Reshaping a nanobody against an Actinomadura anti-sigma factor antagonist

How does a binder grip a surface with few large side chains to hold? This site on an anti-sigma factor antagonist from Actinomadura is rich in alanine, glycine and proline, interspersed with leucines and charged residues. A nanobody must find shallow nonpolar contacts while satisfying the polar groups it covers.

Target sequence: MTSADRPAPPTGLSRERRPGATVVALRGELDMATAPALREALRIALRDPGALVVIDLADVTFCDASGLALLVGTRRRTEREGAAVVLAAPRPHLARLLEISGLDRYFSVHRTVEAAGLAGPGGGSAAA

Starting nanobody: EVQLVESGGGLVQAGGSLRLSCVASGIILRNAHMAWYRQPPGNERDWVATINEYGARYADSVKGRFTVSRDNAKNTLYLQMNSLEPEDTATYYCWDVLLRIWGQGTLVTVSS

The predicted pose of the binder on its target:
């Protein structure tokens, strides 16, 4: 059985608050059918986001142009409210889509949520 | 190279005020995503406030008491802290969120 035969996770999101940051994990498919509900869920989840929003893409199994537009719109809205947005852990297909679309230069893209987070000098790992 | 240098910390009685400064070099603050964080003694670093070109946001614990601002001509970020409480005692850091560059910090001690 190949990974192509695995059922997609149900589309949705979950939120984890951290000191000065909000991690939102998206899962499933980001497309024209799911984007309207996800946009509203992101609006709610990203109230009072702190300094940084990390969008965790590890469980995103499909993304088309509507999904990319969802990510762009989320960044624009969040920045107008004073917080930055970064992407974490896109699967290889989504990482390639970000490169082809040029959005890998628009977004700060990180391999892991830990790398995307707020690690700093007072956080113990400042030397890195 | 980008550098961030905080100043303005010190000892203040509860109810008092302080203004912290963060002088930036190597970047233009007008377009930067900047933040103030603080690390209370023996605790993890907490977010205080964020500012970018569109606006500012504040942690609930400081909302209404602290104000972040910047002077683009001096390339300096400020944190005005009013109605200080002993729980505000911490080392305060400014941070460039996207470049991931921190200053060295300035200590604020609020005595009861």
């Amino acid at each position: 059985m190949t990974s192509a035969d695995r059922p997609a996770p149900p589309t949705g999101l979950s939120r984890e608050r951290r000191p000065g940051a909000t991690v939102v994990a998206l899962r499933g498919e980001l497309d024209m059918a799911t984007a309207p509900a996800l946009r509203e869920a992101l609006r709610i989840a990203l109230r009072d986001p702190g300094a940084l929003v990390v969008i965790d893409l590890a469980d995103v199994t499909f993304c088309d142009a509507s999904g990319l537009a969802l990510l762009v719109g989320t960044r624009r809205r969040t920045e107008r409210e004073g917080a930055a947005v970064v992407l974490a852990a896109p699967r290889p297909h989504l990482a390639r889509l970000l490169e082809i679309s040029g959005l890998d230069r628009y977004f700060s893209v990180h391999r892991t949520v830990e790398a995307a987070g707020l690690a700093g000098p007072g956080g113990g790992s400042a030397a890195a | 190279e980008v550098q961030l240098v905080e100043s303005g910390g010190g000892l203040v009685q509860a109810g008092g005020s302080l203004r912290l400064s963060c002088v930036a070099s190597g970047i233009i603050l007008r377009n930067a995503h900047m933040a103030w964080y603080r690390q209370p003694p023996g605790n993890e670093r907490d977010w205080v406030a964020t500012i970018n070109e569109y606006g500012a946001r504040y942690a609930d614990s400081v909302k209404g008491r602290f104000t972040v601002s910047r002077d683009n001509a001096k390339n300096t970020l400020y944190l005005q802290m009013n109605s200080l409480e002993p729980e505000d005692t911490a080392t305060y850091y400014c941070w460039d969120v996207l470049l991931r560059i921190w200053g060295q910090g300035t200590l604020v001690t609020v005595s009861s």

All structures and outcomes here are a model's predictions, plausible but untested by experiment. Each round mutates the incumbent, the best nanobody so far, and is judged against it. Residues are numbered sequentially along each chain, not by an antibody scheme.

Round 1. H33→P alters a CDR1 histidine that rests against the target's E79 and A84. Predicted binding is sharply reduced, and the starting design stays. The model cannot place the variant reliably, so whether the lost ring or the constrained backbone is responsible remains open.

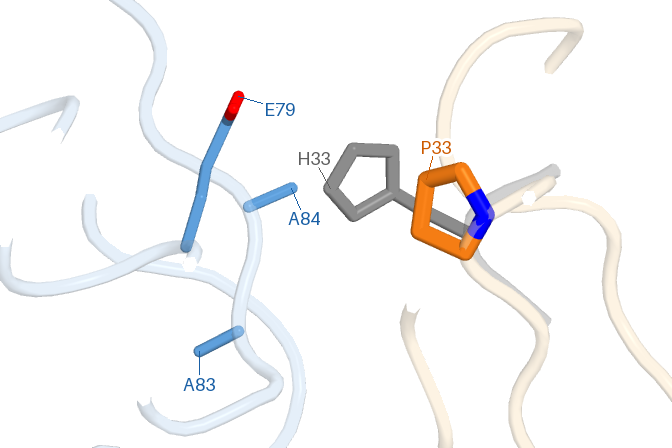
H33→P overlaid on the incumbent's pose near target E79 and A84, with the old side chain gray, the new one orange and target residues blue. In every panel, a dashed line is a polar contact in that particular model; only those that persist from model to model count as bonds in the text.

Round 2. Y54→D replaces a CDR2 tyrosine lying against target E79 and R80, while R100→K replaces a CDR3 arginine that hydrogen-bonds to the target backbone at A115, A116 and G117. The pair is expected to hurt and is dropped. No dependable pose emerges. Aspartate may be repelled by E79, but the two effects cannot be separated.

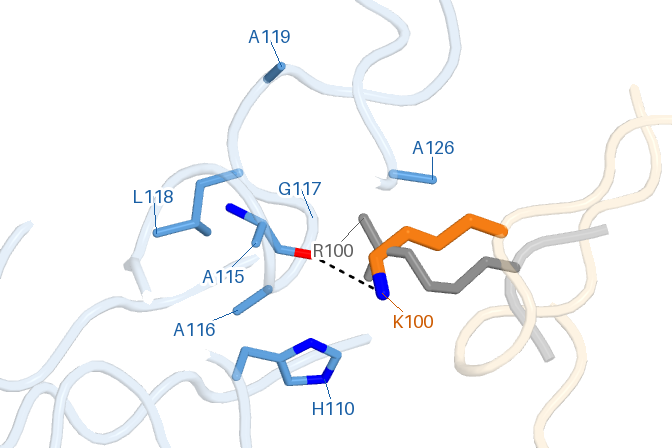
R100→K beside target A115, A116 and G117.

Round 3. H33→V puts a branched, nonpolar side chain where histidine meets target E79 and A84. Predicted binding is much weaker, so histidine remains. The variant's placement is uncertain, though a small hydrophobic group is evidently not enough in this setting.

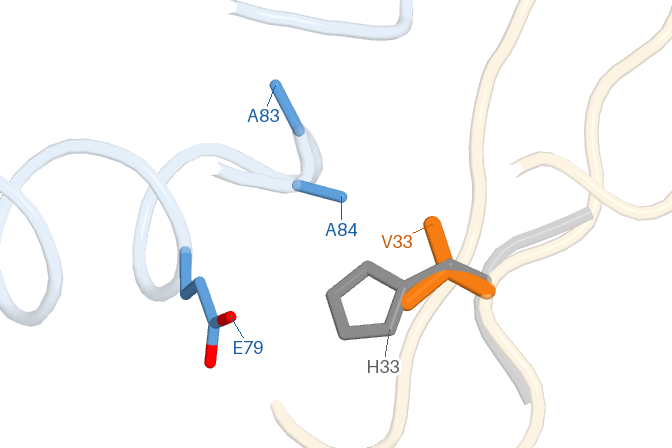
H33→V near target E79, A83 and A84.

Round 4. G55→A adds a methyl group to a CDR2 glycine that only grazes target G82. Predicted binding is greatly improved, and this becomes the incumbent. A55 now contacts target E81, and the binder's R45 moves from target P121 to G120. The methyl probably fills a small gap, and may also steady the loop, since alanine is less flexible than glycine.

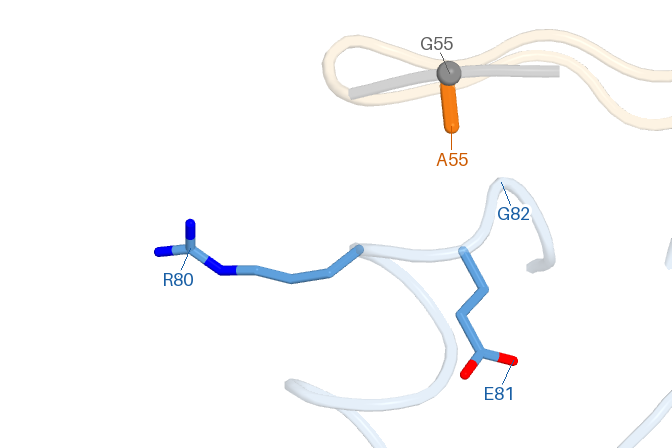
G55→A beside target R80, E81 and G82.

Round 5. Y54→A removes the ring lying on target E79 and R80, and L98→H changes a CDR3 leucine touching target A84. Predicted binding is reduced, and neither is kept. A54 reaches only R80, while H98 hydrogen-bonds to target S108. The binder's H33 trades E79 for backbone hydrogen bonds at target G82 and A84, and its V97 leaves target L52. The new polar bonds apparently fail to repay the lost packing.

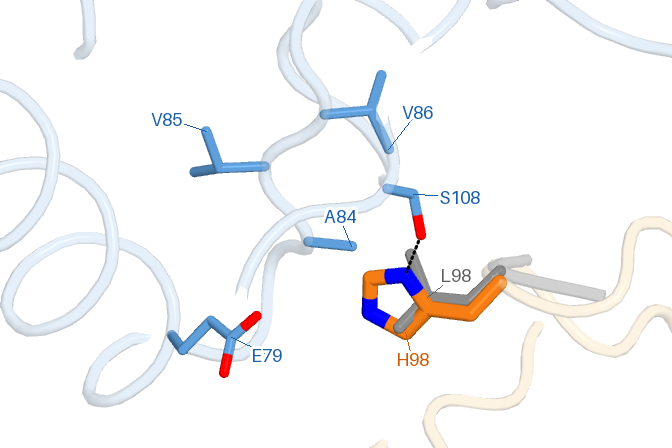
L98→H among target A84, V86 and S108.

Round 6. N52→F replaces a CDR2 asparagine that hydrogen-bonds to the backbone of target E79 and touches G82. This is expected to hurt badly, and the incumbent stands. Phenylalanine contacts both residues but cannot make the hydrogen bond, and the binder's Y54 loses target E79 and R80. Although the binder's R57 gains a salt bridge to target E81, the ring seems too bulky for a spot suited to a small donor.

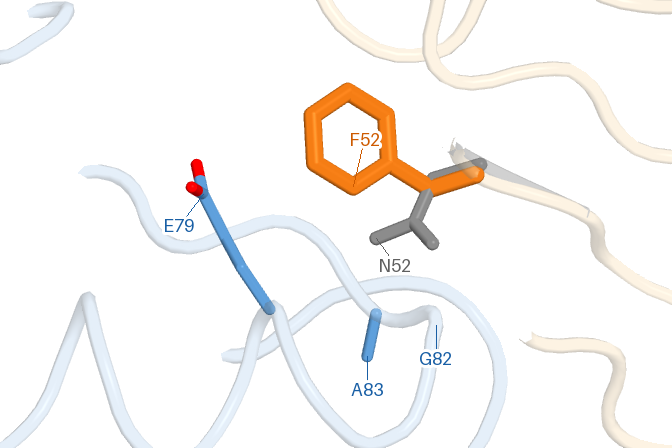
N52→F against target E79, G82 and A83.

Round 7. R57→G strips away a CDR2 arginine that forms a salt bridge with target D48 and lies along P49, E81 and G82. Predicted binding is far weaker, so arginine stays. Glycine only brushes E81, and the binder's H33 and Y54 also lose contacts. A new hydrogen bond from the binder's T50 to the target's G82 backbone seems poor compensation for a side chain that supplies both charge and reach.

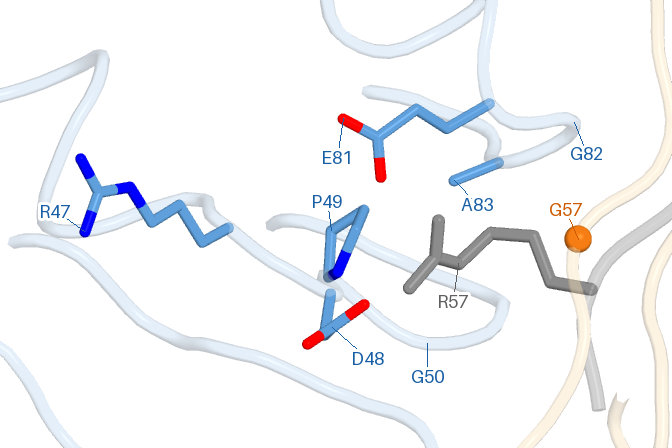
R57→G near target D48, P49, E81 and G82.

Round 8. T50→K lengthens a CDR2 threonine touching target A51, and N52→P removes the amide bonded to the target's E79 backbone. Predicted binding is heavily reduced, and both are discarded. With the pose unresolved, either a crowded lysine or the missing hydrogen bond could be the cause.

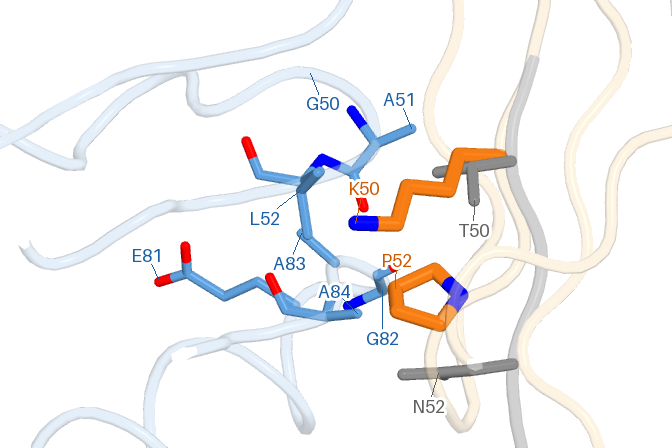
T50→K and N52→P overlaid on the incumbent's pose near target A51, G82 and A83.

Round 9. T50→Y puts a ring at the contact with target A51, while R57→K changes the partner of target D48. The combination is expected to hurt and is set aside. Y50 spreads over target A51, G82, A83 and A84, hydrogen-bonding to the A84 backbone. K57, however, retains only G82, and the binder's A55 loses target E81. Keeping a positive charge does not preserve the salt bridge here, perhaps because lysine is shorter or tyrosine displaces it.

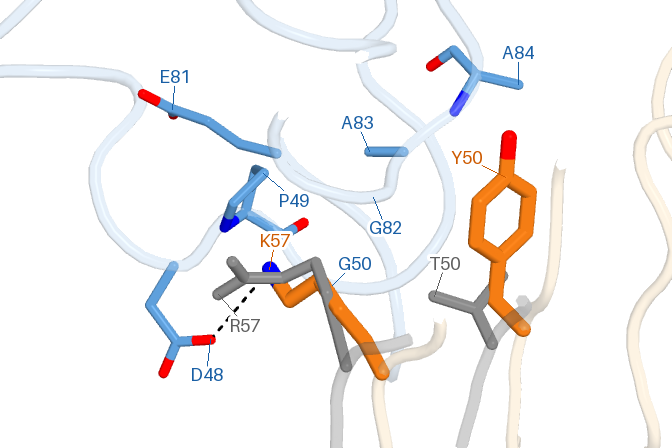
T50→Y and R57→K near target D48, G82, A83 and A84.

Round 10. V97→I enlarges a CDR3 valine touching target L52, and R100→K revisits the arginine bonded to the target backbone from A115 to G117. Predicted binding is stronger, and both join the incumbent. I97 keeps L52, while K100 preserves the hydrogen bonds and also nestles against A116. The binder's H33 gains a hydrogen bond to target E79, though its L98 loosens from A84. A snugger CDR3 fit is plausible, but neither mutation can take sole credit.

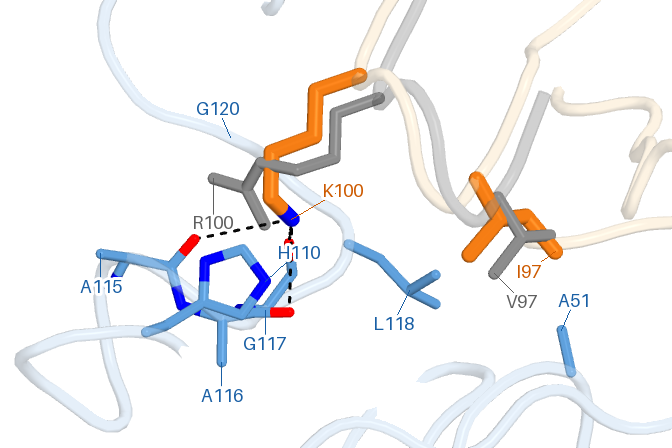
V97→I and R100→K near target A51, A116, G117 and L118.

Round 11. T50→G deletes the side chain touching target A51, and I97→N makes the contact with target L52 polar. Predicted binding is much reduced, leaving the incumbent in place. The model settles on no clear arrangement, but both mutations remove nonpolar surface that probably suits this patch.

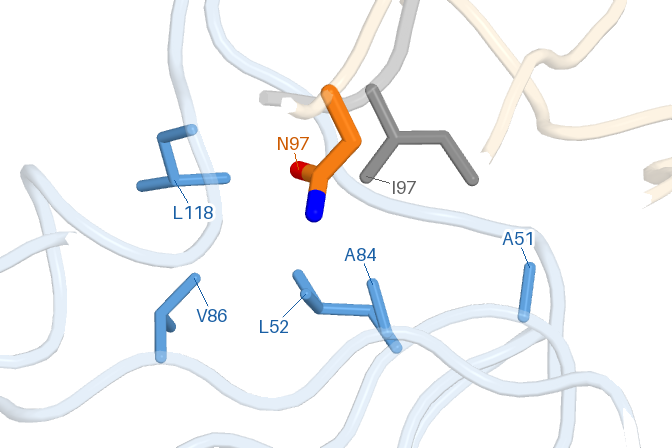
I97→N facing target A51, L52 and L118.

Round 12. H33→P returns, now removing a hydrogen bond to target E79 as well as packing on E79 and A84. It comes with M34→L, at a CDR1 position with no lasting target contact. Predicted binding is essentially unchanged, and the pair is not adopted. P33 retains only A84, and L34 makes no steady contact. Given round 1, either L34 or the mutations gained since may make proline tolerable; the contacts do not say which.

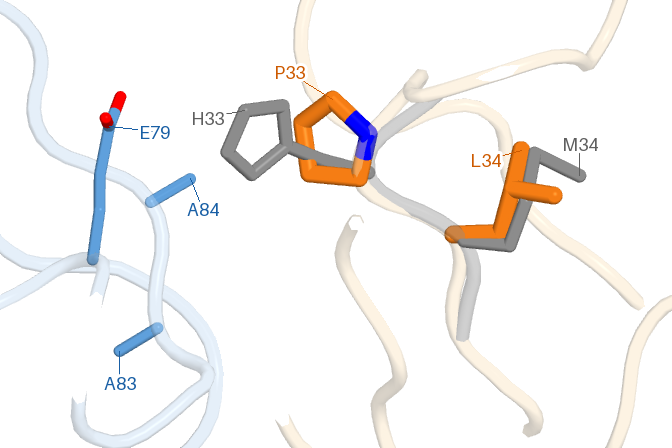
H33→P and M34→L near target E79, A83 and A84.

Round 13. L98→S shrinks a leucine that now only skims target A84 and V86. Predicted binding is far weaker, so leucine is retained. Serine finds no stable partner, and the nanobody shifts on the target. Such light contacts hardly explain the loss, but leucine may help hold CDR3 in position.

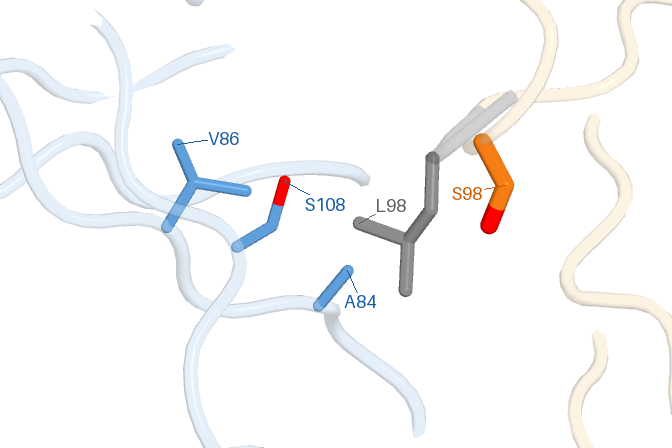
L98→S near target A84, V86 and S108.

Round 14. I28→T changes a CDR1 residue without a steady target contact, and W95→T shrinks a CDR3 tryptophan resting on target A119. Together they are expected to help, and both are carried forward. T28 still has no partner, and T95 just grazes target L118. The binder's W102 gains a hydrogen bond to the target's A119 backbone and L98 regains A84, while H33 and R57 lose hydrogen bonds to target E79 and E81, respectively. Less bulk may let the target loop settle against W102, though I28→T could also contribute.

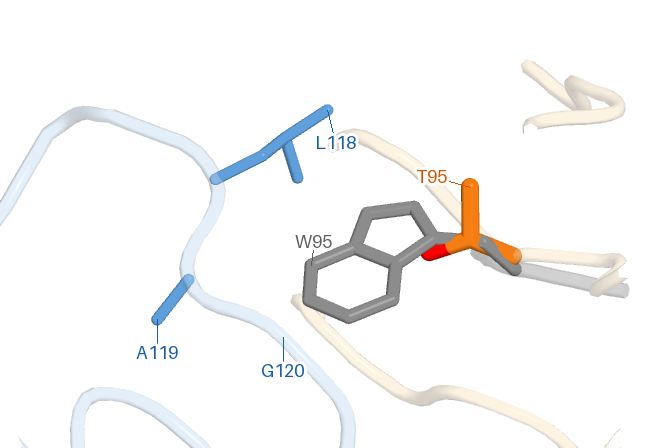
W95→T beside target L118, A119 and G120.

Round 15. H33→M replaces the ring touching target E79 and A84, and N52→Y replaces the amide bonded to the E79 backbone. Predicted binding is greatly reduced, and the incumbent holds. There is no trustworthy pose to inspect, although a ring at binder position 52 echoes round 6.

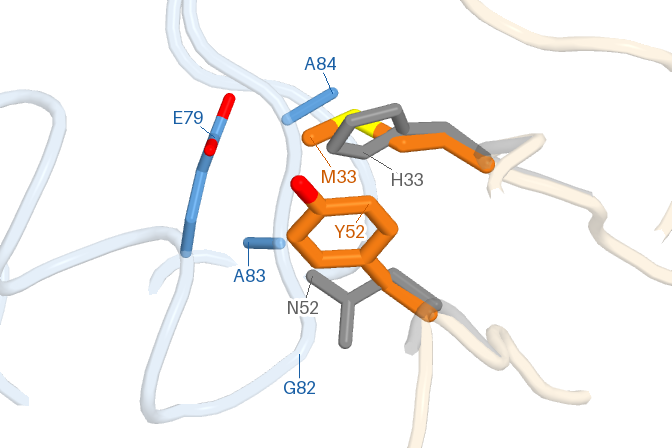
H33→M and N52→Y overlaid on the incumbent's pose near target E79, G82 and A84.

Round 16. R57→I removes the salt bridge to target D48, a hydrogen bond to the target's G50 backbone and contacts with neighboring residues. I97→P alters a side chain now lying among target A51, L52 and L118. The pair is expected to hurt severely and is rejected. Its placement is unclear, but isoleucine cannot replace arginine's polar bonds, and proline may distort CDR3.

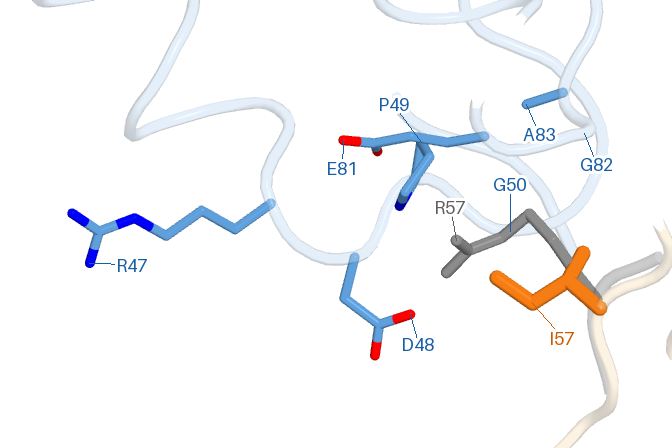
R57→I overlaid on the incumbent's pose near target D48, G50 and E81.

Round 17. N52→M swaps the hydrogen-bond donor facing target E79 for a nonpolar chain, while I97→G removes the side chain touching target A51, L52 and L118. Predicted binding is much weaker, and neither is kept. The model finds no convincing complex, perhaps because a polar anchor and a nonpolar one vanish together.

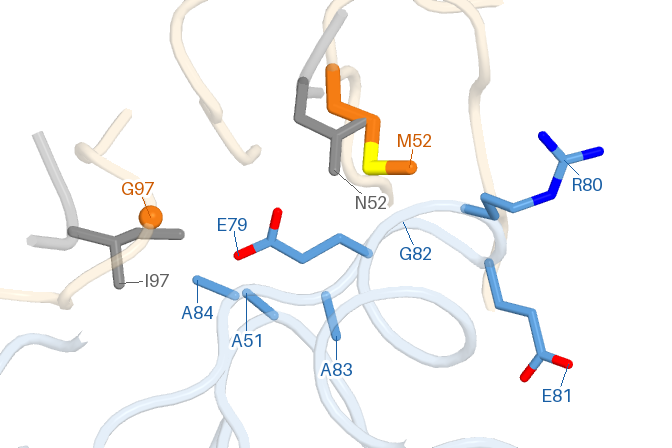
N52→M and I97→G near target A51, E79 and G82.

Round 18. A55→F enlarges the methyl contact with target E81, and R57→Y replaces the arginine paired with target D48. Predicted binding is steeply reduced, so the incumbent survives. The pose is again uncertain; the rings may crowd CDR2, and tyrosine offers D48 no opposing charge.

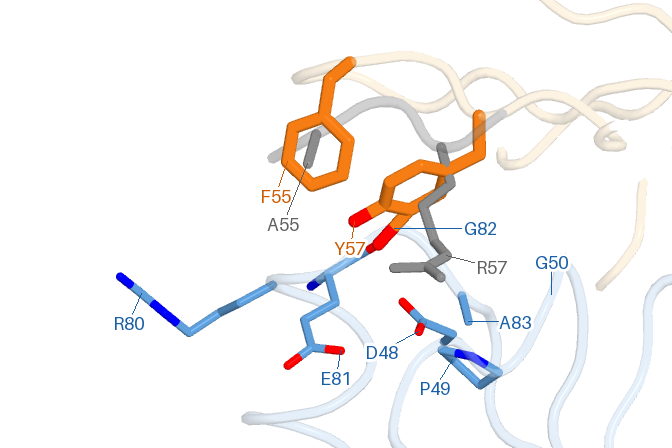
A55→F and R57→Y near target D48, E81 and G82.

The best design is the incumbent from round 14, carrying I28→T, G55→A, W95→T, V97→I and R100→K. Its predicted binding is much stronger than that of the starting nanobody, and its interface is modelled with confidence.

Final nanobody: EVQLVESGGGLVQAGGSLRLSCVASGITLRNAHMAWYRQPPGNERDWVATINEYAARYADSVKGRFTVSRDNAKNTLYLQMNSLEPEDTATYYCTDILLKIWGQGTLVTVSS

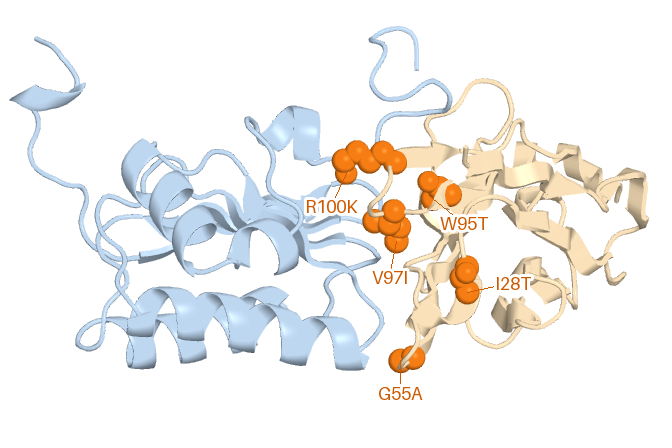
The final complex, with the target pale blue, the binder pale orange and side chains that differ from the start shown as orange spheres.

What does this target want? In CDR2, the predictions favor arginine at 57 to reach target D48, a small hydrogen-bond donor such as asparagine at 52 for the target's E79 backbone, and alanine at 55 against target E81. The binder's T50 and Y54 are worth keeping, though they change only in paired mutations. Histidine is the safest choice at binder position 33, where tolerance depends on context.

In CDR3, they favor aliphatic side chains at 97 and 98 for the target's A51, L52, A84 and L118, and a positive donor at 100 for the target backbone around A116 and G117. A small residue at binder position 95 appears to suit the neighboring target loop, which framework W102 holds, while framework W47 covers target G20, G50 and A51.

The predictions argue against rings at binder position 52, giving up R57, and making 97 or 98 tiny or polar. They favor modest adjustments of size that leave the existing polar anchors in place.